# Editing a minibinder against a bacterial adenylyltransferase

The starting design is a 72-residue helical minibinder that lays two helices against its target, a probable bacterial nicotinate-nucleotide adenylyltransferase.

Target: MWLQAQGTFVNKSSVIGLFGGTFNPPHIGHAEIAKEAMSRFGLQKVVFIPSHIPPHKDPKNTIDASHRAEMVKLLIENKPDCIFSDYEASKRTVSYSIDTIKHYMSSFPGKKFYFITGSDAFYYIDTWKDYSDVLRLIEFIVYERENYSREKIASKFPDLKGFKWIEGAIIRIASSDIRLRLRNGENCVEELGEKVYEYIEKNGLYRK

Starting binder: MTDEEIADALYRSRARLLELLDAGFNVERVERLIDEADELIEGVFDGEPGIEEKYEKFNARFLRAVREAEAQ

This is the structural model for those sequences.
């Protein structure tokens, strides 16, 4: 049987990862996840999409989207295959992942997309708006977080078809630990990189 | 409650709060509850001590918000 393997049906289209998260703050672990996803699964670009989060009255724990966006830009500034997107951060309300995914797919027809998320968030994907449609529309790259193993996910979703996996030994940095250490006046340059850390210090973020 | 049970409850509460936000109910109050849920979720995953007590206080406020929304 002859399959029409004309170049148009087997297009060399870019493979793009959509990497959503709070990035509060972003850190080198996020950059390592993107690097591993590109290396292992052939992504040509990774789009970092910081979420919109309403401002707290107490800024110790969460800072507004404009600061998080700037820190993401600094994290990836020397990584030409990592792209910053303000799609969610610029909105007045929270975004649903289904809408973000549909936006990118309709804006870039012919591209293949993966959604990159932590195993903790993925384990609760059944709480996402229209999650059956999400799983139908996009393939996932899941990076392991503590207590949310690949096996635990498979047990919860026995009918779920495959997803790509990045082992937890690669990522050992948590933003919440960084926030606590910064509040205590500790130096977190090794976890943040120099430019993100300098930005945090210059703007007095996560203090008090 | 176990940390897993707390995380399950927080994610379900968060999904419900997003529905209230989308409907325009008490936007400022609902946004604060979503932020609190997100902080607690991070605390559960990071093994923060005292998380169950913080969850119980959050849950009381969450349930009140839901009851008020359902009464309208």
């Amino acid at each position: 049987m002859w399959l029409q393997a004309q170049g148009t049906f087997v297009n060399k289209s870019s493979v793009i990862g959509l990497f959503g998260g709070t990035f509060n703050p972003p850190h080198i672990g996020h950059a390592e996840i993107a690097k591993e996803a590109m290396s292992r699964f052939g992504l040509q670009k990774v789009v970092f999409i910081p979420s919109h989060i309403p401002p707290h009255k107490d800024p110790k724990n969460t800072i507004d989207a404009s600061h998080r966006a700037e820190m993401v830009k600094l994290l990836i500034e020397n990584k030409p295959d990592c792209i910053f997107s303000d799609y969610e951060a610029s909105k007045r309300t929270v975004s649903y992942s289904i809408d973000t995914i549909k936006h990118y797919m309709s804006s870039f027809p012919g591209k293949k997309f993966y959604f990159i998320t932590g195993s903790d968030a993925f384990y609760y994907i059944d709480t996402w708006k229209d999650y059956s449609d999400v799983l139908r529309l996009i393939e996932f790259i899941v990076y392991e977080r503590e207590n949310y193993s690949r096996e635990k996910i498979a047990s919860k979703f026995p009918d779920l078809k495959g997803f790509k996996w990045i082992e937890g030994a690669i990522i050992r940095i948590a933003s919440s630990d960084i926030r606590l250490r910064l509040r205590n006046g500790e130096n977190c340059v090794e976890e943040l990189g120099e430019k993100v850390y300098e930005y945090i210090e210059k703007n007095g973020l996560y203090r008090k | 409650m176990t940390d897993e049970e707390i995380a399950d409850a927080l994610y379900r509460s968060r999904a419900r709060l997003l529905e209230l936000l989308d409907a325009g109910f008490n936007v400022e109050r609902v946004e604060r509850l979503i932020d609190e849920a997100d902080e607690l979720i991070e605390g559960v995953f990071d093994g923060e001590p005292g998380i169950e007590e913080k969850y119980e206080k959050f849950n009381a406020r969450f349930l009140r918000a839901v009851r008020e929304a359902e009464a309208q």

On binder helix 1, A7, D8 and Y11 gather around target Y124, E4 pairs with target K152, and L18 meets target Y96. On helix 2, F45 rests against target D120, Y124 and Y148, while E42 and D46 form salt bridges with target R179 and R145, respectively.

Every structure and effect on binding here comes from computation rather than experiment. Edits always refer to binder residues.

## Mutant 1: D8->E, D35->S

Problem: What follows from lengthening one acid and replacing another with serine?

Solution: Predicted affinity increases greatly, and both edits stay. E8 loses a hydrogen bond to target Y124 but reaches a salt bridge with target K156. S35 hydrogen-bonds to the target P54 backbone, which aspartate only grazed. Either could explain the gain.

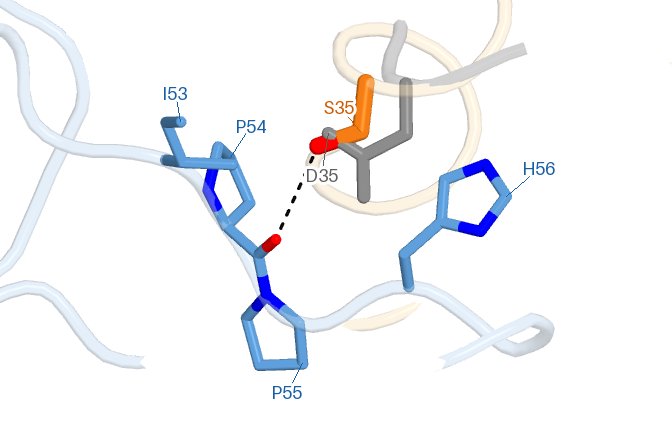
D35->S beside target I53, P54, P55 and H56, with the old side chain gray, the new orange and target residues blue. Each close-up shows one of several predicted models, with close polar atoms joined by dashes; the text counts only contacts that most of the models share.

## Mutant 2: A7->P, E19->A, R32->A, S35->Y

Problem: How do a proline, two alanines and a tyrosine fare?

Solution: They rank far below the best design so far. A32 loses contact with target K57, and Y35 trades serine's hydrogen bond for packing. P7 still touches target Y124, but proline may strain helix 1.

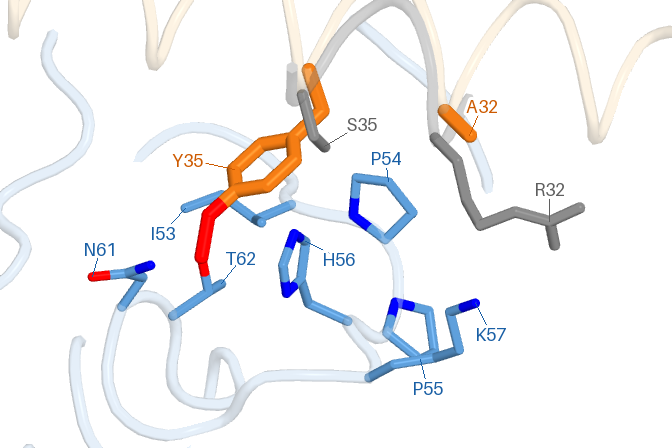
S35->Y and R32->A near target P54, H56 and K57.

## Mutant 3: E4->K, E8->Y, R14->E, D46->Y

Problem: What if two charges reverse and two acids become tyrosines?

Solution: This is predicted to be severely damaging, and no reliable binding arrangement emerges. Removing the acids that paired with target K152 and K156 plausibly contributes.

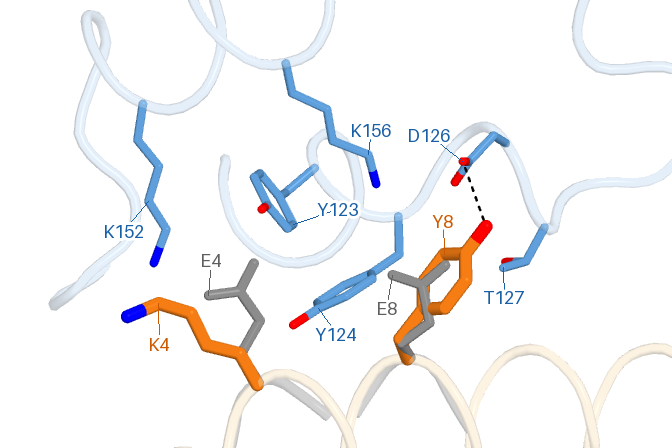
E8->Y and E4->K near target Y124, K152 and K156.

## Mutant 4: A7->V

Problem: Does a slightly larger side chain suit position 7?

Solution: Predicted affinity decreases sharply. Valine still meets target Y124, but binder F45 loses that contact, and binder E42 no longer rests on target S176. The branched side chain may shift the packing in this background.

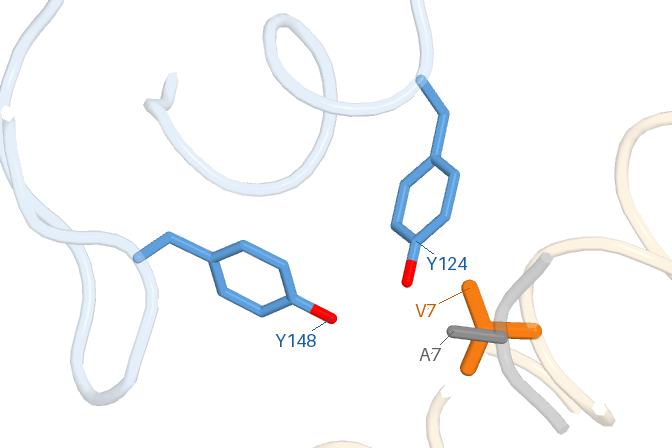
A7->V beside target Y124 and Y148.

## Mutant 5: Y11->M, R14->M

Problem: What do two methionines do on helix 1?

Solution: They make a much poorer predicted binder, with no dependable placement. Y11 lay against target Y124 and T127, whereas R14 only brushed target V94, so the missing ring is the likelier cause.

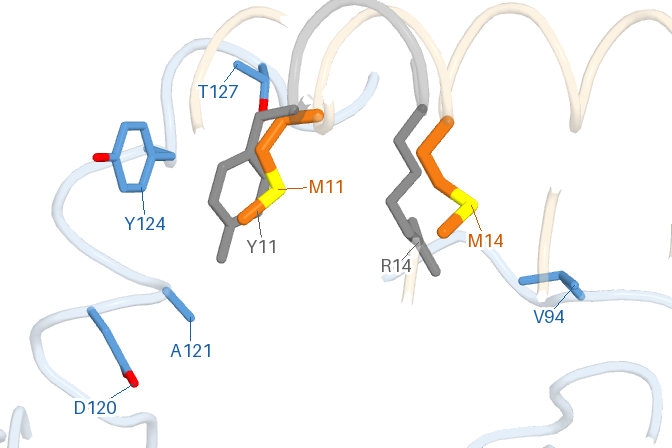
Y11->M and R14->M near target V94, Y124 and T127.

## Mutant 6: Y11->L, S35->M

Problem: Can hydrophobic side chains replace two bearing hydroxyls?

Solution: The mutant ranks far lower. L11 retains tyrosine's packing partners, but M35 loses the hydrogen bond to target P54, and binder E8 loses its salt bridge. Either edit could be responsible.

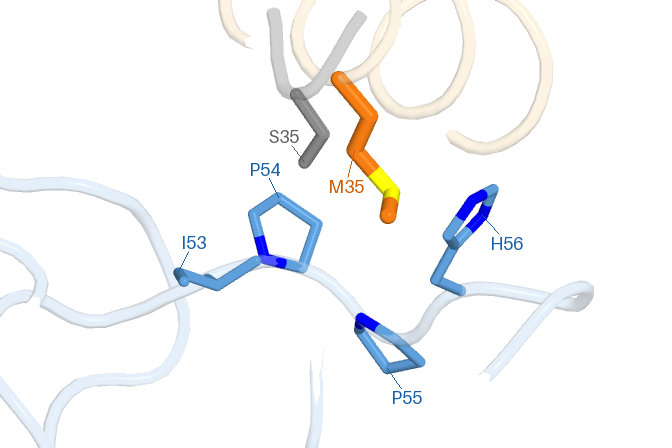
S35->M beside target P54, P55 and H56.

## Mutant 7: L18->M

Problem: How does an unbranched hydrophobic residue fare here on helix 1?

Solution: It is predicted to be advantageous and carries forward. Like leucine, M18 touches target V94 and Y96, with a backbone hydrogen bond to the latter. These unchanged contacts leave the gain unexplained.

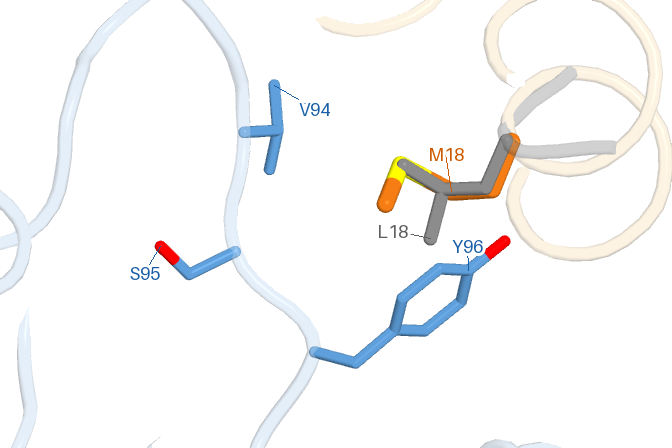
L18->M beside target V94, S95 and Y96.

## Mutant 8: V30->T, R32->Y, F45->M, K57->A

Problem: What comes of editing two interface positions and two others?

Solution: The mutant ranks higher, and all four edits stay. Y32 spreads across target P55, H56 and K57, where arginine most recently met only the histidine. M45 keeps phenylalanine's partners, and binder positions 30 and 57 make no lasting contact. Broader loop packing may help, though no edit is isolated.

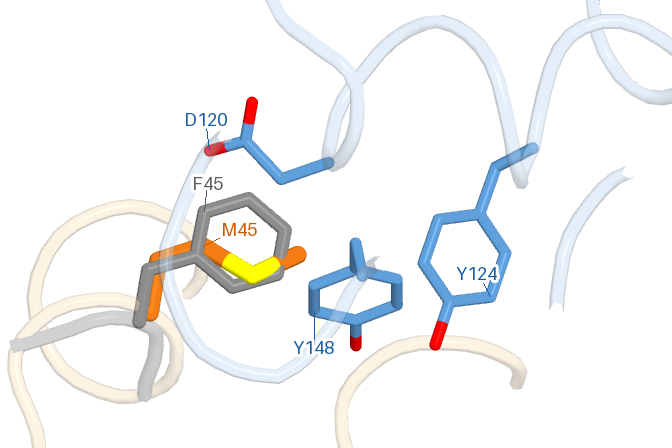
F45->M beside target D120, Y124 and Y148.

## Mutant 9: E4->V, A7->V

Problem: What happens with two valines early in helix 1?

Solution: The pair is predicted to be tolerated, ranking about level, and is not adopted. Salt bridges to target K152 and K156 disappear. Possibly compensating, V4 meets target N147, V7 adds target Y148, and binder Y11 hydrogen-bonds to target D120 and A121.

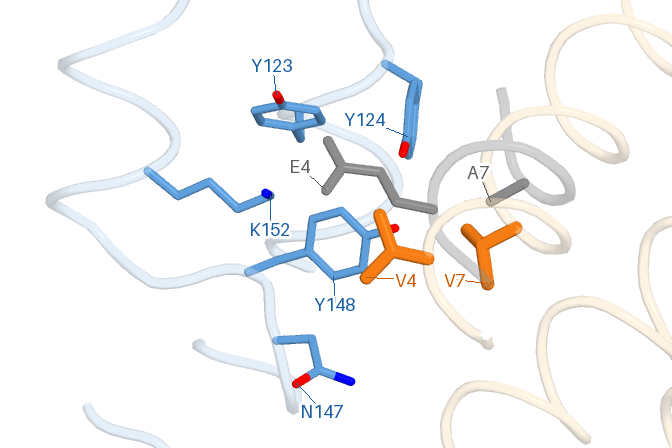
E4->V and A7->V near target Y124, N147, Y148 and K152.

## Mutant 10: D22->E

Problem: Does a longer acid matter at position 22?

Solution: Predicted affinity hardly changes, so D22 stays. Glutamate keeps the hydrogen bond to target Y96 and exchanges packing there for a salt bridge with target K129, apparently an even trade.

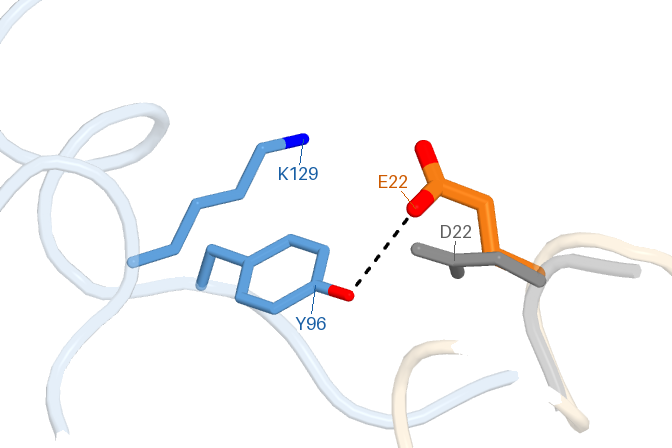
D22->E beside target Y96 and K129.

## Mutant 11: A7->F, E31->N

Problem: How do an aromatic ring and an amide fare together?

Solution: They rank far lower. F7 adds target D120 and Y148, and N31 hydrogen-bonds to target H52, R92 and V94. However, position 31 leaves target P54 and P55, and binder E8 loses its salt bridge. New contacts need not repay old ones.

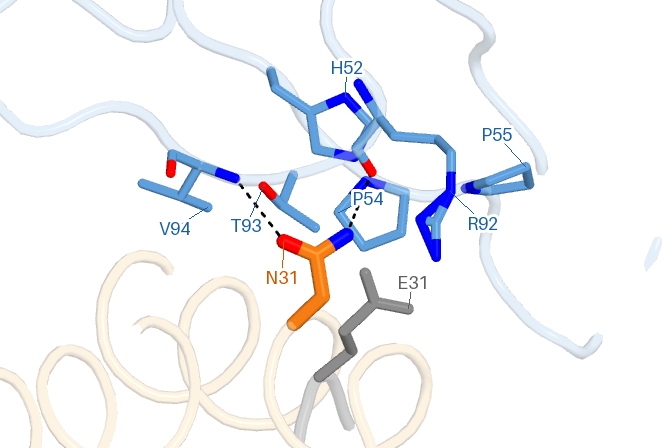
E31->N near target H52, P54, R92 and V94.

## Mutant 12: D46->H

Problem: Can histidine replace this helix 2 acid?

Solution: The ranking is about the same, and D46 remains. Histidine keeps the hydrogen bond to target S176 and touches target A174, suggesting that the lost salt bridge to target R145 is replaceable.

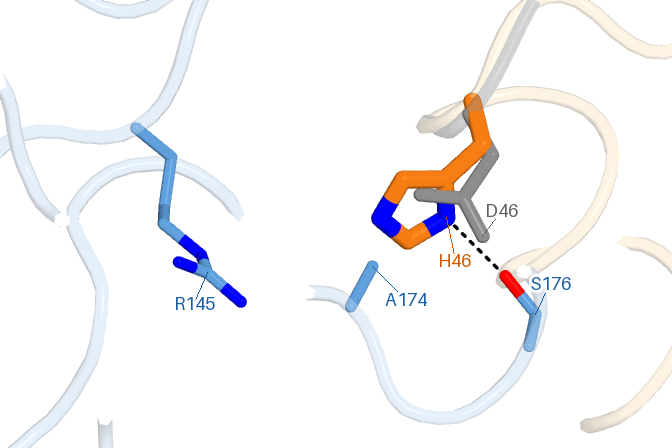
D46->H beside target R145, A174 and S176.

## Mutant 13: R14->L, E19->N, E31->D, E42->D

Problem: What if four charged side chains give way to shorter ones?

Solution: Predicted affinity decreases steeply. N19 gains a hydrogen bond to target Y96 and D42 still pairs with target R179, but the shortened acids lose packing against target P55 and S176. Reach may matter alongside charge.

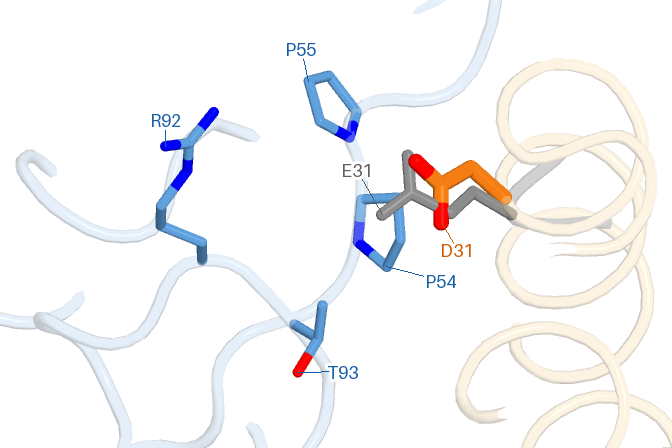
E31->D near target P54, P55 and R92.

## Mutant 14: R12->L, R14->Y

Problem: Can uncharged residues replace two helix 1 arginines?

Solution: The result is a far poorer predicted binder whose placement is uncertain. R12 paired with target D126 and touched target T127, so its removal probably matters more than that of the peripheral R14.

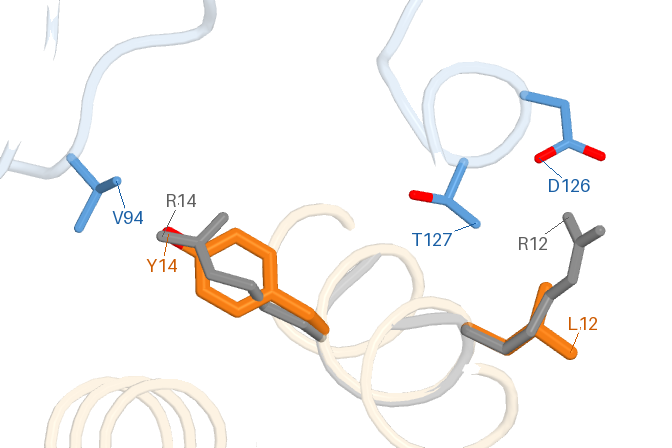
R12->L and R14->Y, laid onto the earlier design's pose, near target V94, D126 and T127.

## Mutant 15: A7->I, E19->D, E31->M, D46->T

Problem: What happens when position 7 grows and three acids change?

Solution: The combination is predicted to be strongly damaging. D19 and M31 preserve their predecessors' contacts, but T46 loses both salt bridge and hydrogen bond. Binder M45 leaves target Y124, echoing mutant 4 and possibly implicating I7.

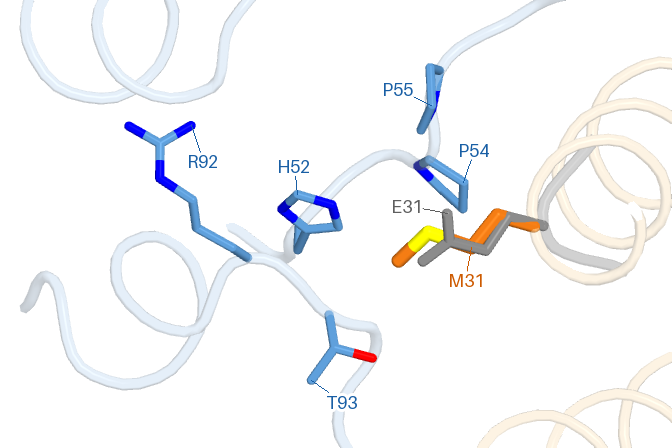
E31->M near target P54, P55 and T93.

## Mutant 16: M18->R, Y32->A, M45->D, E52->R

Problem: How does the binder respond to three charge changes and a ring's removal?

Solution: It ranks much lower. R18 loses target V94, A32 gives up most loop packing, and D45 puts negative charge beside target D120, probably causing repulsion. R52 makes no lasting target contact.

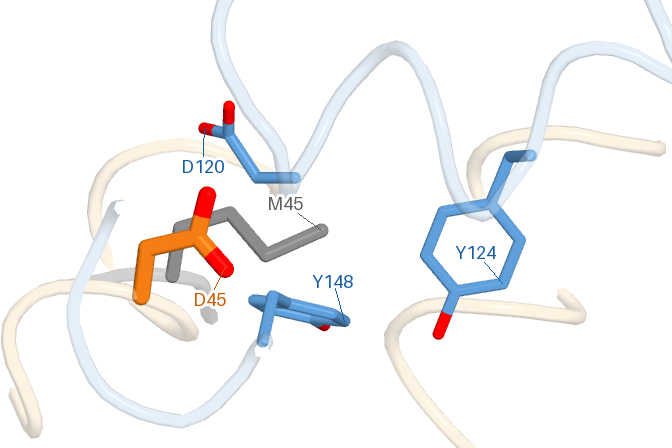
M45->D beside target D120, Y124 and Y148.

## Mutant 17: E4->V

Problem: What does this valine do alone?

Solution: Predicted affinity decreases. Position 4 loses its links to target Y123 and K152, and binder E8 separates from target K156. Comparison with mutant 9 suggests that V7 offsets these losses, so its effect depends on context.

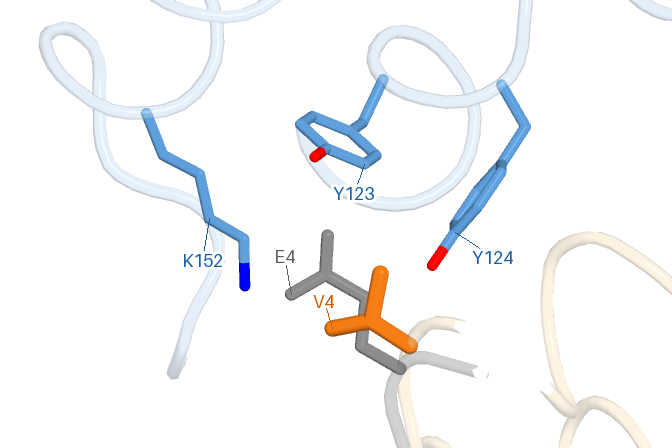
E4->V beside target Y123, Y124 and K152.

## Mutant 18: R12->M, E31->R, I34->L, D46->E

Problem: What do two charge changes and two conservative edits produce?

Solution: The mutant ranks far below the best design so far. M12 and E46 lose salt bridges with target D126 and R145, respectively, and L34 leaves target P54. R31 gains a hydrogen bond to the target R92 backbone, apparently too little compensation.

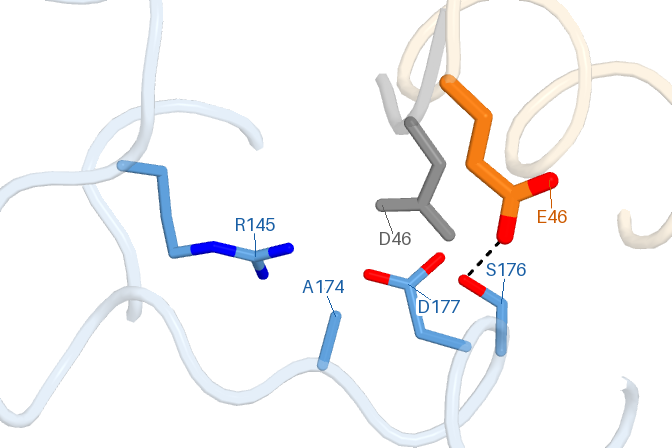
D46->E near target R145, S176 and D177.

## What this target wants

The best design overall is mutant 8, a far better predicted binder than the start, with a confidently modelled interface. It carries D8->E, L18->M, V30->T, R32->Y, D35->S, F45->M and K57->A.

Final binder: MTDEEIAEALYRSRARLMELLDAGFNVERTEYLISEADELIEGVMDGEPGIEEKYEAFNARFLRAVREAEAQ

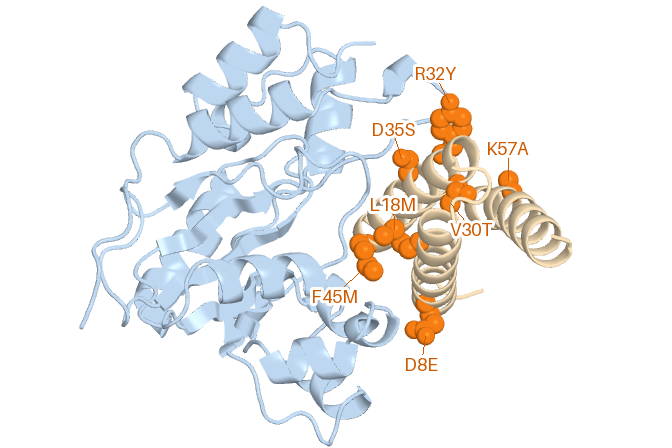
The final complex, with the target pale blue, the binder pale orange and side chains differing from the start as orange spheres.

On binder helix 1, the predictions favor glutamates at 4 and 8 facing target K152 and K156, small A7 and aromatic Y11 against target Y124, and positive R12 opposite target D126. Methionine at 18 and either acid at 22 suit target Y96.

On helix 2, they favor E31, aromatic Y32, hydrophobic I34 and small, hydrogen-bonding S35 along the target's P54 to K57 loop. Position 45 suits a hydrophobic residue against target Y124 and Y148, position 42 an acid facing target R179, and position 46 aspartate or histidine beside target S176.

The predictions discourage enlarging position 7 alone, removing helix 1's salt bridges without compensation, adding bulk at 35 or placing an acid at 45. Many of these preferences rest on combined edits and remain inferences.